The target is an AB hydrolase-1 domain-containing protein from Candidatus Staskawiczbacteria, possibly a single domain of it.

Target sequence: MDPILFVHGFGANERQYQPIIRYLEQKGIKNFYEFIYDSSVGLHPIKTIAKELSEYIAENMKEENINIIGISQGGIIALAYLKYYKNKNVKKLFTLCSPHKGSRLANILNLPGIIDLRPNSKLLKELEAFAQDQKIDIYSVYTPFDLMVFPGWNARTKYGKTKIVFAPAHPVAFFWPATKIFIYKNLK

Starting nanobody, numbered sequentially along the chain: QVQLQQSGGGLVQAGGSLRLSCAASGRTSYIRATGWFRQAPGKEREFVGGISISDDRTTYADSVRGRFTISRDDAKATVYLQMNSLKPEDTAVYYCATSARLNMSDEVEDFPIWGQGTQVTVSS

Backbone model:
């Protein structure tokens, strides 16, 4: 099994995906990495964080083929890595409540990492065009009850598999049973 | 970029003790495990022991269990290998290595970052 790299979301840390790791370990999957970055308050442009992700991957991961699970903005960071700074073959990309079409909440703050996530931002338009031309396996999860990615359907994609989960909130969607099952079924 | 600087080692009589140090610099926050390996002349590099950062759990090869102890000092970003009751067969070049893998491994292939090596010689 190719390694799985976790990229956490805004204002978060490794605890965000621990339930996913526990579930996958119970299924016999063992090879995990995590990229930890300063995600507080949106001070850094998404592309800057994606460059750091690229450096992390090159320095710390020996495998040429990897899978990525990006949570919230972590999914956008992973996609930016693929477009601008790719240095490994990403077999499958899972994006969990990631704002592919932006979030209307991002209009509230004028910080570089938040501006990148506004609906119709230059970054998100470039990433959508890139993803439509790519042959990577993209697997999106969203909940219609998401108040962080608002509206919640902005986290789905037109160019991959999308799973709706009826989790009652943004962070609950990450450990919802259907989310973990969807991830495992599509890792094969 | 993580760099590992080793220190300690040298010549010691059988039954003696040595402490090896492995000091990390650079982006040490990416380190999730530190392993110690050794290579005797003409032999493959073998696992000695390791420590997982997340829970301070240590693992040892059977040949050194009970004689070697791994500890760490987070403030100095340093991991130590305390070697007691040394035997001539412990003579080797000792290497520390780090990994960002969340699961501890005893395989050389799973560690991308290595220290420079430190000679330990145990005389009869």
């Amino acid at each position: 099994m190719d390694p799985i790299l976790f990229v956490h979301g805004f204002g978060a840390n490794e605890r965000q995906y621990q339930p996913i790791i526990r579930y996958l370990e119970q299924k016999g999957i063992k090879n995990f990495y995590e990229f930890i970055y300063d995600s507080s308050v949106g001070l850094h442009p998404i592309k800057t964080i994606a460059k750091e992700l690229s450096e992390y991957i090159a320095e710390n991961m020996k495998e040429e083929n990897i899978n990525i699970i990006g949570i919230s903005q972590g999914g956008i960071i992973a996609l930016a890595y693929l477009k601008y700074y790719k240095n490994k073959n990403v077999k499958k990309l899972f994006t969990l409540c990631s704002p592919h079409k932006g979030s209307r909440l991002a209009n509230i703050l004028n910080l570089p990492g938040i501006i990148d996530l506004r609906p119709n931002s230059k970054l998100l338009k470039e990433l959508e065009a890139f993803a439509q031309d790519q042959k990577i396996d993209i697997y999106s999860v969203y909940t219609p009850f998401d108040l962080m990615v608002f509206p919640g359907w902005n986290a789905r994609t037109k160019y991959g598999k999308t799973k709706i989960v009826f989790a009652p909130a943004h962070p609950v969607a990450f450990f919802w049973p259907a989310t973990k099952i969807f991830i495992y079924k599509n890792l094969k | 970029q993580v760099q590992l600087q080793q220190s300690g080692g040298g010549l010691v009589q059988a039954g003696g003790s040595l402490r090896l140090s492995c000091a990390a610099s650079g982006r040490t926050s990416y380190i999730r495990a530190t392993g110690w390996f050794r290579q005797a002349p003409g032999k493959e590099r073998e696992f000695v022991g390791g420590i997982s950062i997340s829970d301070d759990r240590t693992t040892y090869a059977d040949s050194v269990r009970g004689r070697f102890t791994i500890s760490r000092d987070d403030a100095k970003a340093t991991v130590y290998l305390q070697m007691n009751s040394l035997k001539p067969e412990d003579t080797a070049v000792y290497y520390c290595a780090t990994s960002a893998r969340l699961n501890m491994s005893d395989e050389v292939e799973d560690f991308p970052i290595w220290g420079q090596g430190t000679q330990v010689t145990v005389s009869s």

All structures and binding outcomes here are computed, and none has been tested by experiment.

## Position 103 in CDR3

Consider changing Asn103 to Thr, which tends to leave predicted binding alone. Asparagine hydrogen-bonds to target Glu25, whereas threonine bonds to the backbone of target Lys30. One polar contact may substitute for the other, although binder Gln1 also loses its backbone bond to target Glu59. The starting design remains the parent sequence.

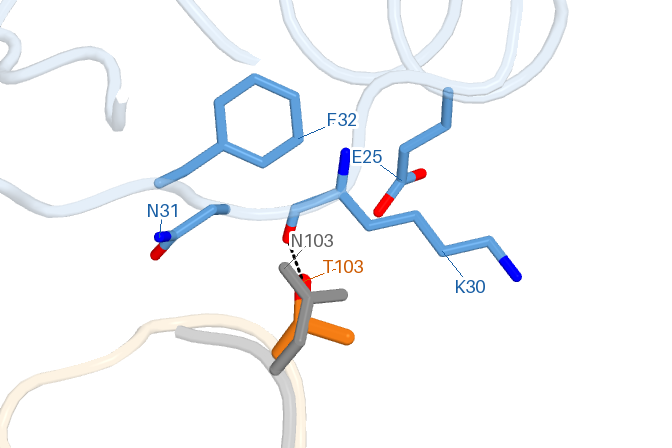
Asn103 to Thr near target Glu25 and Lys30, with the old side chain gray, the new one orange and target residues blue. In every panel, a dashed line is a polar contact in that particular model; the text follows the consensus of the predictions, so the two can differ.

## Position 32 in CDR1

According to the prediction, Arg32 to Lys makes the binder no better or worse at holding the target. Both side chains lie against target Glu34 and form a salt bridge with it, so either positive group seems to serve. Arg32 stays.

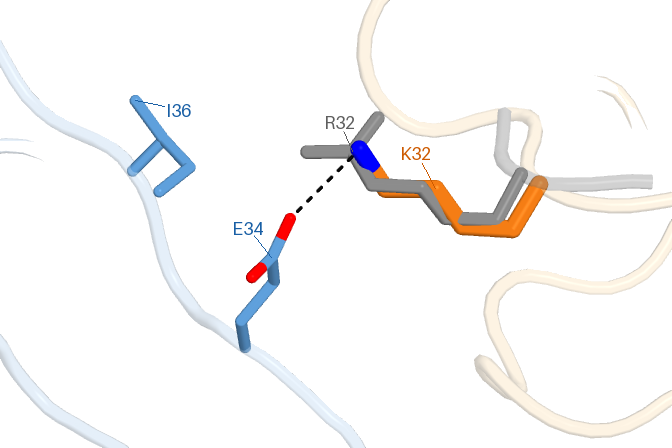
Arg32 to Lys beside target Glu34 and Ile36.

## Position 112 in CDR3

From what the model says, Pro112 to Ala likely enhances binding. Proline only grazes target Asn60, while alanine rests against both Asn60 and Lys62. Removing the rigid ring may let the loop settle closer. The gain comes even though binder Tyr30 loses touch with target Asn60 and binder Asp110 approaches the similarly charged target Glu63. This variant becomes the parent sequence.

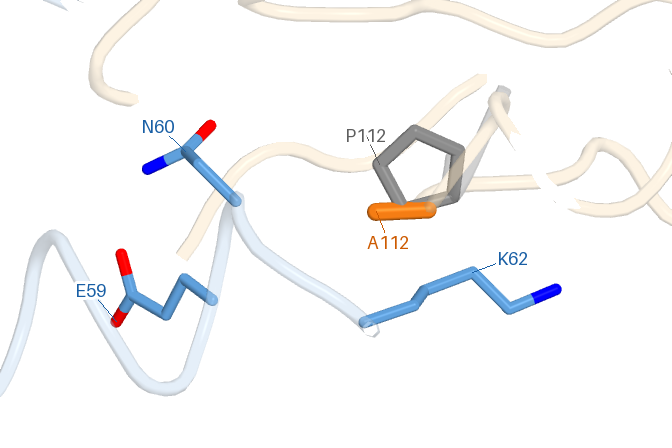
Pro112 to Ala near target Glu59, Asn60 and Lys62.

## Positions 100, 102, 103 and 111

Together, Ala100 to Gln, Leu102 to Glu, Asn103 to Asp and Phe111 to Tyr are expected to leave the binder holding the target far less tightly. The model cannot place this variant reliably. In the parent, Ala100 nestles against target Tyr33, Tyr56 and Asn60, while Leu102 pairs backbones with target Phe32 and leans on Phe32 and Glu34. Glutamine may crowd the first site, and the new acids may be repelled by target Glu34 and Glu25. No single change can be blamed, and none is kept.

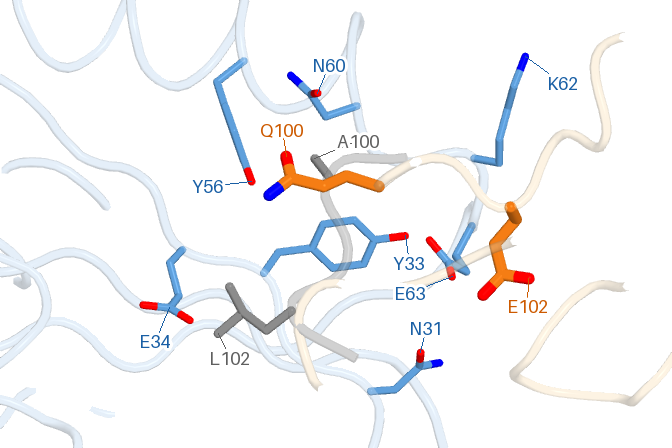
Ala100 to Gln and Leu102 to Glu, with target Tyr33, Glu34, Tyr56 and Asn60.

## Position 108 in CDR3

The Val108 to Pro variant behaves in the model as a binder equivalent to the parent sequence. Valine only brushes target Lys62 and proline makes no lasting contact, so there is apparently little to lose. Val108 is retained.

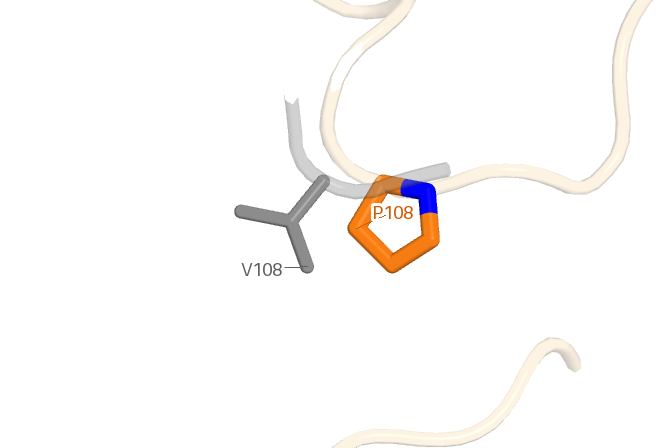
Val108 to Pro, with no target residue near enough to draw.

## Position 53 in CDR2

Computationally, the binder carrying Ile53 to Phe binds comparably to the parent sequence. Neither side chain engages the target consistently. Elsewhere, a backbone hydrogen bond forms from binder Val2 to target Glu59, and another disappears between binder Phe111 and target Lys62. The parent is unchanged.

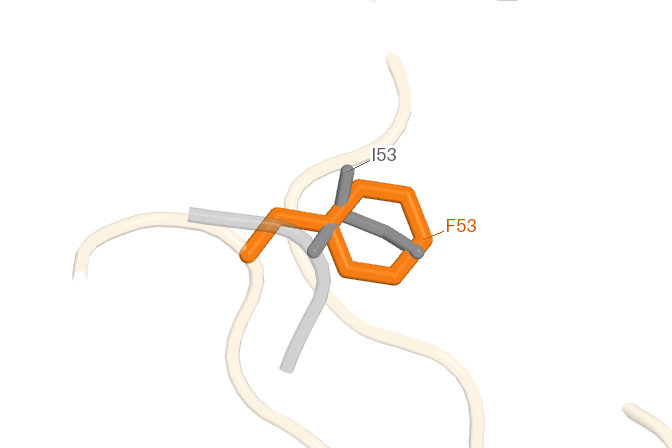
Ile53 to Phe, too far from the target for any of its residues to appear.

## Position 101 in CDR3

Consider Arg101 to Thr, which worsens predicted binding severely. Arginine hydrogen-bonds to target Asn31 and lies against the ring of target Tyr33; with threonine, the model finds no dependable binding arrangement. A short, branched side chain probably cannot supply both that packing and that reach. Arg101 stays.

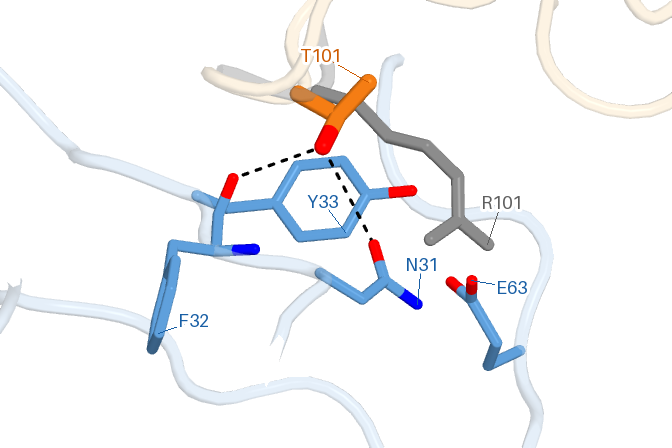
Arg101 to Thr near target Asn31, Phe32 and Tyr33.

## Positions 30, 100, 102 and 113

According to the prediction, combining Tyr30 to Trp, Ala100 to Val, Leu102 to Val and Ile113 to Leu makes the binder much worse at holding the target. Tryptophan keeps tyrosine's contacts with target Phe35 and Tyr56, adding Glu52 and a hydrogen bond to the Ile36 backbone. Both valines retain their predecessors' partners, while Leu113 loses a faint contact with target Glu59 and Asn60.

Binder Arg101 now approaches the positive target Lys62, and binder Phe111 loses its backbone bond to that lysine. The branched valines may fit poorly, but the contacts do not clearly explain so large a loss. The variant is discarded.

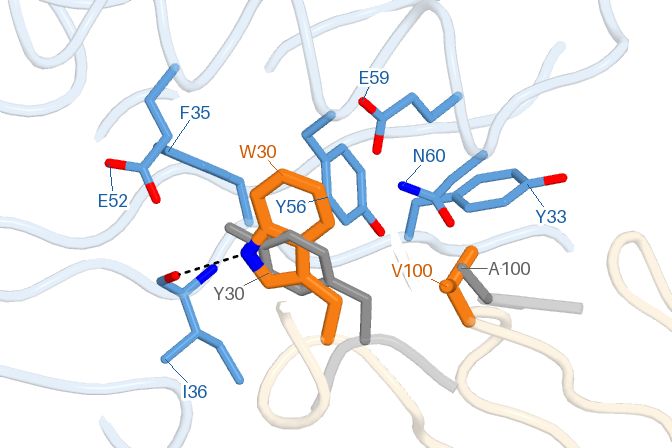
Tyr30 to Trp and Ala100 to Val among target Tyr33, Phe35, Glu52, Tyr56 and Asn60.

## Position 109 in CDR3

From what the model says, Glu109 to Lys likely strengthens binding. Glutamate skims target Lys62, and lysine skims both Lys62 and Glu63. Binder Arg101 gains a hydrogen bond to the backbone of target Lys30, while binder Phe111 loses its bond to target Lys62. Positive charge may suit the nearby Glu63, but no salt bridge forms, so the benefit could be indirect. Lys109 joins the parent sequence.

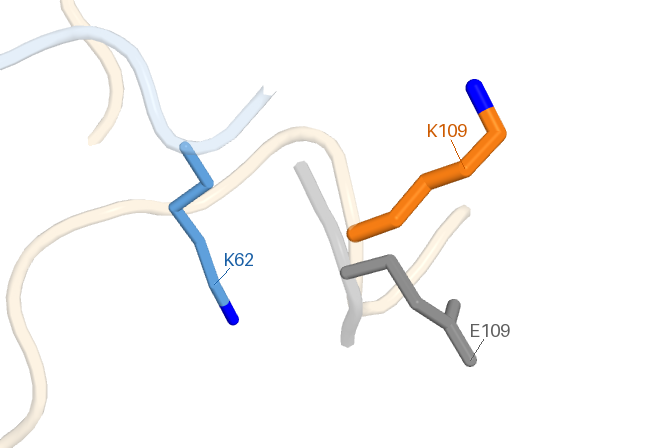
Glu109 to Lys beside target Lys62.

## Position 29 in CDR1

Ser29 to Asp probably leaves the binder holding the target just as tightly in the model. Neither residue has a steady partner on the target, which may explain why the added charge matters little. The parent keeps Ser29.

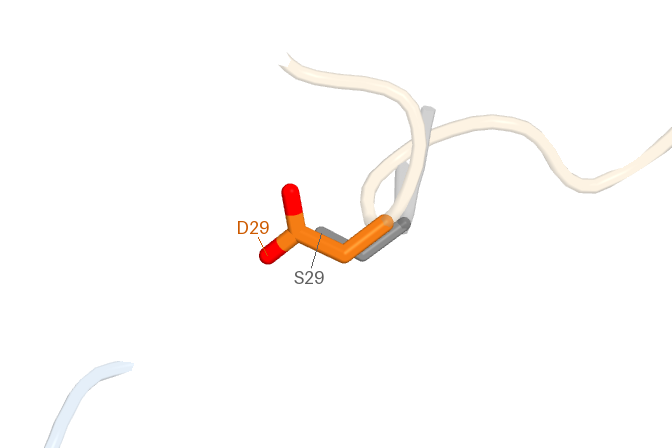
Ser29 to Asp, with no target residue within drawing range.

## Positions 99, 101, 109 and 112

The variant with Ser99 to Asp, Arg101 to Tyr, Lys109 to Pro and Ala112 to Thr behaves as a badly compromised binder in the prediction. Its placement on the target is uncertain. It replaces Ser99, at the fringe of target Tyr33, both earlier beneficial changes, and the arginine that engages target Lys30, Asn31 and Tyr33. Losing Arg101 is a plausible cause, given the threonine result, but is not isolated here. Nothing is carried forward.

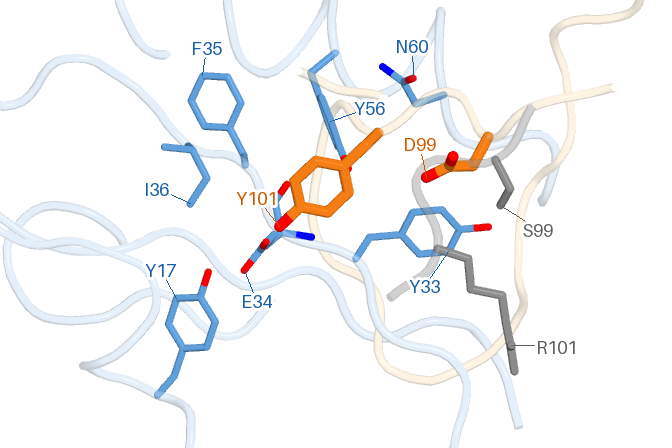
Arg101 to Tyr and Ser99 to Asp, laid onto the earlier design's pose, near target Tyr33, Glu34 and Tyr56.

## Position 30 in CDR1

Computationally, the binder carrying only Tyr30 to Trp binds about as well as the parent sequence. Tyrosine here contacts target Tyr56 and hydrogen-bonds to the Ile36 backbone. The larger tryptophan spreads across target Phe35, Glu52 and Tyr56 but lacks that bond, and binder Gln1 regains its bond to target Glu59. Either aromatic seems acceptable, which suggests that tryptophan alone did not cause the earlier combined loss. Tyr30 stays.

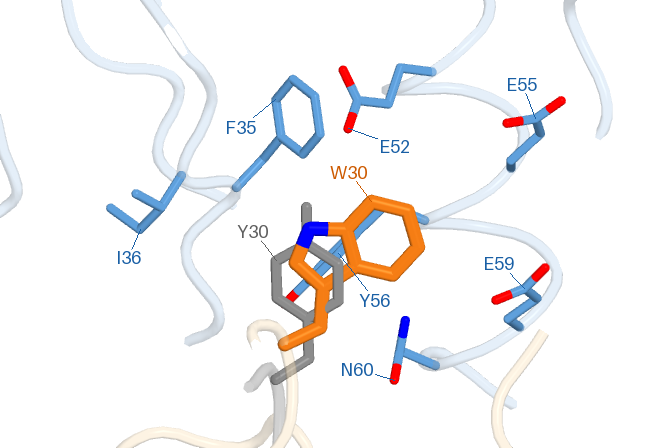
Tyr30 to Trp against target Phe35, Ile36, Glu52 and Tyr56.

## Position 110 in CDR3

Consider Asp110 to Ser, which tends to leave computed binding where it was. Serine removes the negative charge near target Glu63 and lightly touches target Tyr33, while binder Asn103 gains a bond to the target Lys30 backbone. The apparent repulsion therefore seems to cost little. Asp110 is retained.

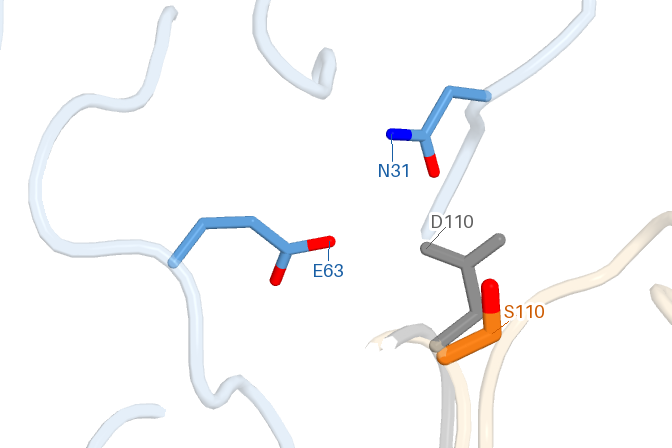
Asp110 to Ser near target Asn31 and Glu63.

## Positions 29, 33, 54 and 57

According to the prediction, Ser29 to Asp, Ala33 to Ser, Ser54 to Lys and Arg57 to Ser together make the binder better at holding the target. None of these CDR1 and CDR2 positions contacts the target steadily, before or after. Binder Asn103 gains a bond to the target Lys30 backbone, but that also happened with Ser110 without benefit, so the contacts leave the improvement unexplained. Asp29 was neutral alone, suggesting that the other changes or the combination matter. All four enter the parent sequence.

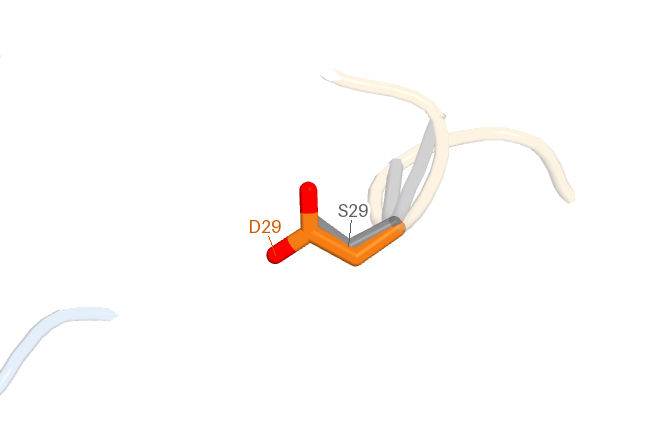
Ser29 to Asp, one of the combined changes, with no target residue close enough to show.

## Position 103 revisited

From what the model says, Asn103 to Phe likely has no effect on binding. Asparagine's hydrogen bonds to target Glu25 and the Lys30 backbone give way to a ring lying against target Ile21, Glu25, Lys30 and Phe32. Binder Leu102 also trades contact with target Glu34 for Ile21. Nonpolar packing appears to compensate for the lost bonds. The parent keeps Asn103.

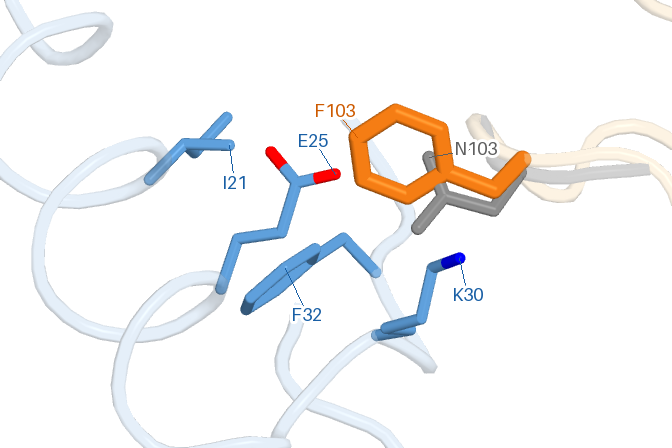
Asn103 to Phe among target Ile21, Glu25, Lys30 and Phe32.

## Position 111 in CDR3

Phe111 to Leu probably leaves the binder holding the target less tightly, as modelled. Both residues merely graze target Lys62, but their neighbors shift. Binder Arg101 exchanges its bond to the target Lys30 backbone for a hydrogen bond to Tyr33 and a salt bridge with Glu63, and binder Ala112 loses contact with target Asn60. The aromatic ring may therefore support the loop's shape. Phe111 stays.

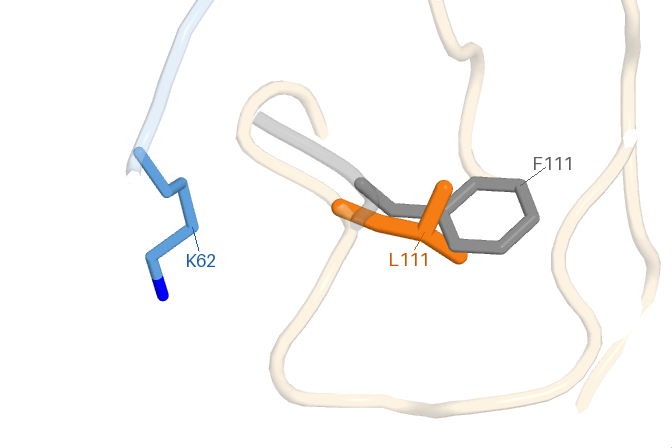
Phe111 to Leu beside target Lys62.

## Positions 99, 100, 101 and 110

The variant with Ser99 to Ala, Ala100 to Pro, Arg101 to Gln and Asp110 to Asn behaves computationally as a much weaker binder. Gln101 contacts and hydrogen-bonds to target Tyr33 but lacks arginine's bonds to Lys30 and Asn31. Pro100 loses target Tyr56, and Ala99 and Asn110 have no steady partners. Binder Asn103 and Ala112 also let go of target Lys30 and Lys62, respectively. The loop's grip appears to loosen broadly, though the changes cannot be separated. None is kept.

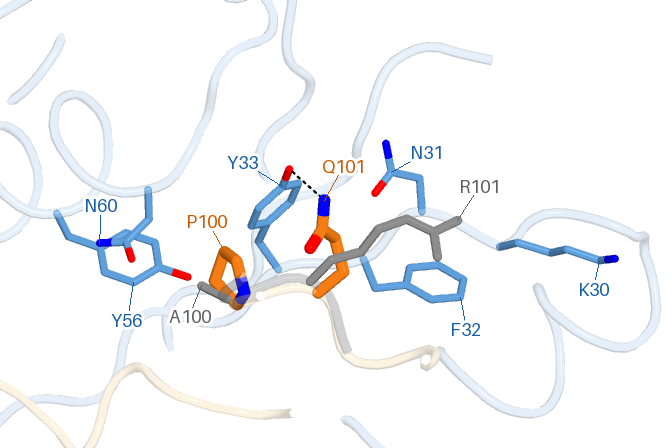
Arg101 to Gln and Ala100 to Pro, with target Lys30, Asn31, Tyr33, Tyr56 and Asn60.

## The resulting design

The best design carries Ser29 to Asp, Ala33 to Ser, Ser54 to Lys, Arg57 to Ser, Glu109 to Lys and Pro112 to Ala. It is predicted to bind far better than the starting nanobody, with a confidently modelled interface.

Final sequence: QVQLQQSGGGLVQAGGSLRLSCAASGRTDYIRSTGWFRQAPGKEREFVGGISIKDDSTTYADSVRGRFTISRDDAKATVYLQMNSLKPEDTAVYYCATSARLNMSDEVKDFAIWGQGTQVTVSS

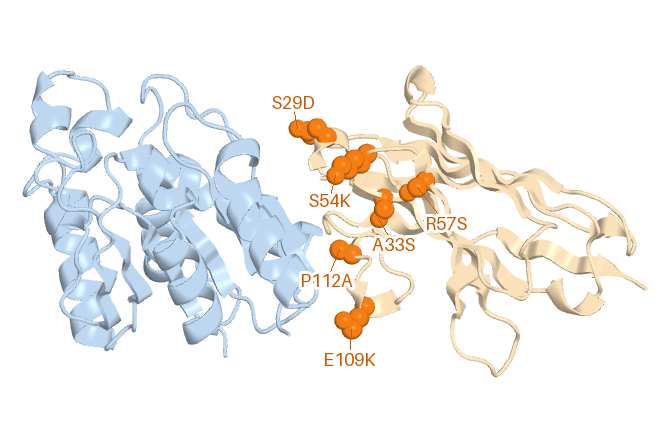
The final complex, with the target pale blue, the binder pale orange and side chains that differ from the start as orange spheres.

The predictions favor a binder whose CDR3 runs along the target strand from Asn31 to Phe35. At its center are a small Ala100 against target Tyr33, Tyr56 and Asn60, a long Arg101 reaching target Lys30, Asn31 and Tyr33, and Leu102 pairing backbones with target Phe32. Every variant altering this stretch fares far worse in the model, although only Arg101 is tested alone.

Around that center, the predictions favor alanine over proline at binder position 112, lysine over glutamate at 109, and phenylalanine over leucine at 111. They accept tyrosine or tryptophan at 30, facing target Tyr56; arginine or lysine at 32, opposite target Glu34; and asparagine, threonine or phenylalanine at 103. They argue against replacing Arg101 or Phe111 and, less certainly, against enlarging Ala100, substituting valine for Leu102 or introducing acids at 102 and 103.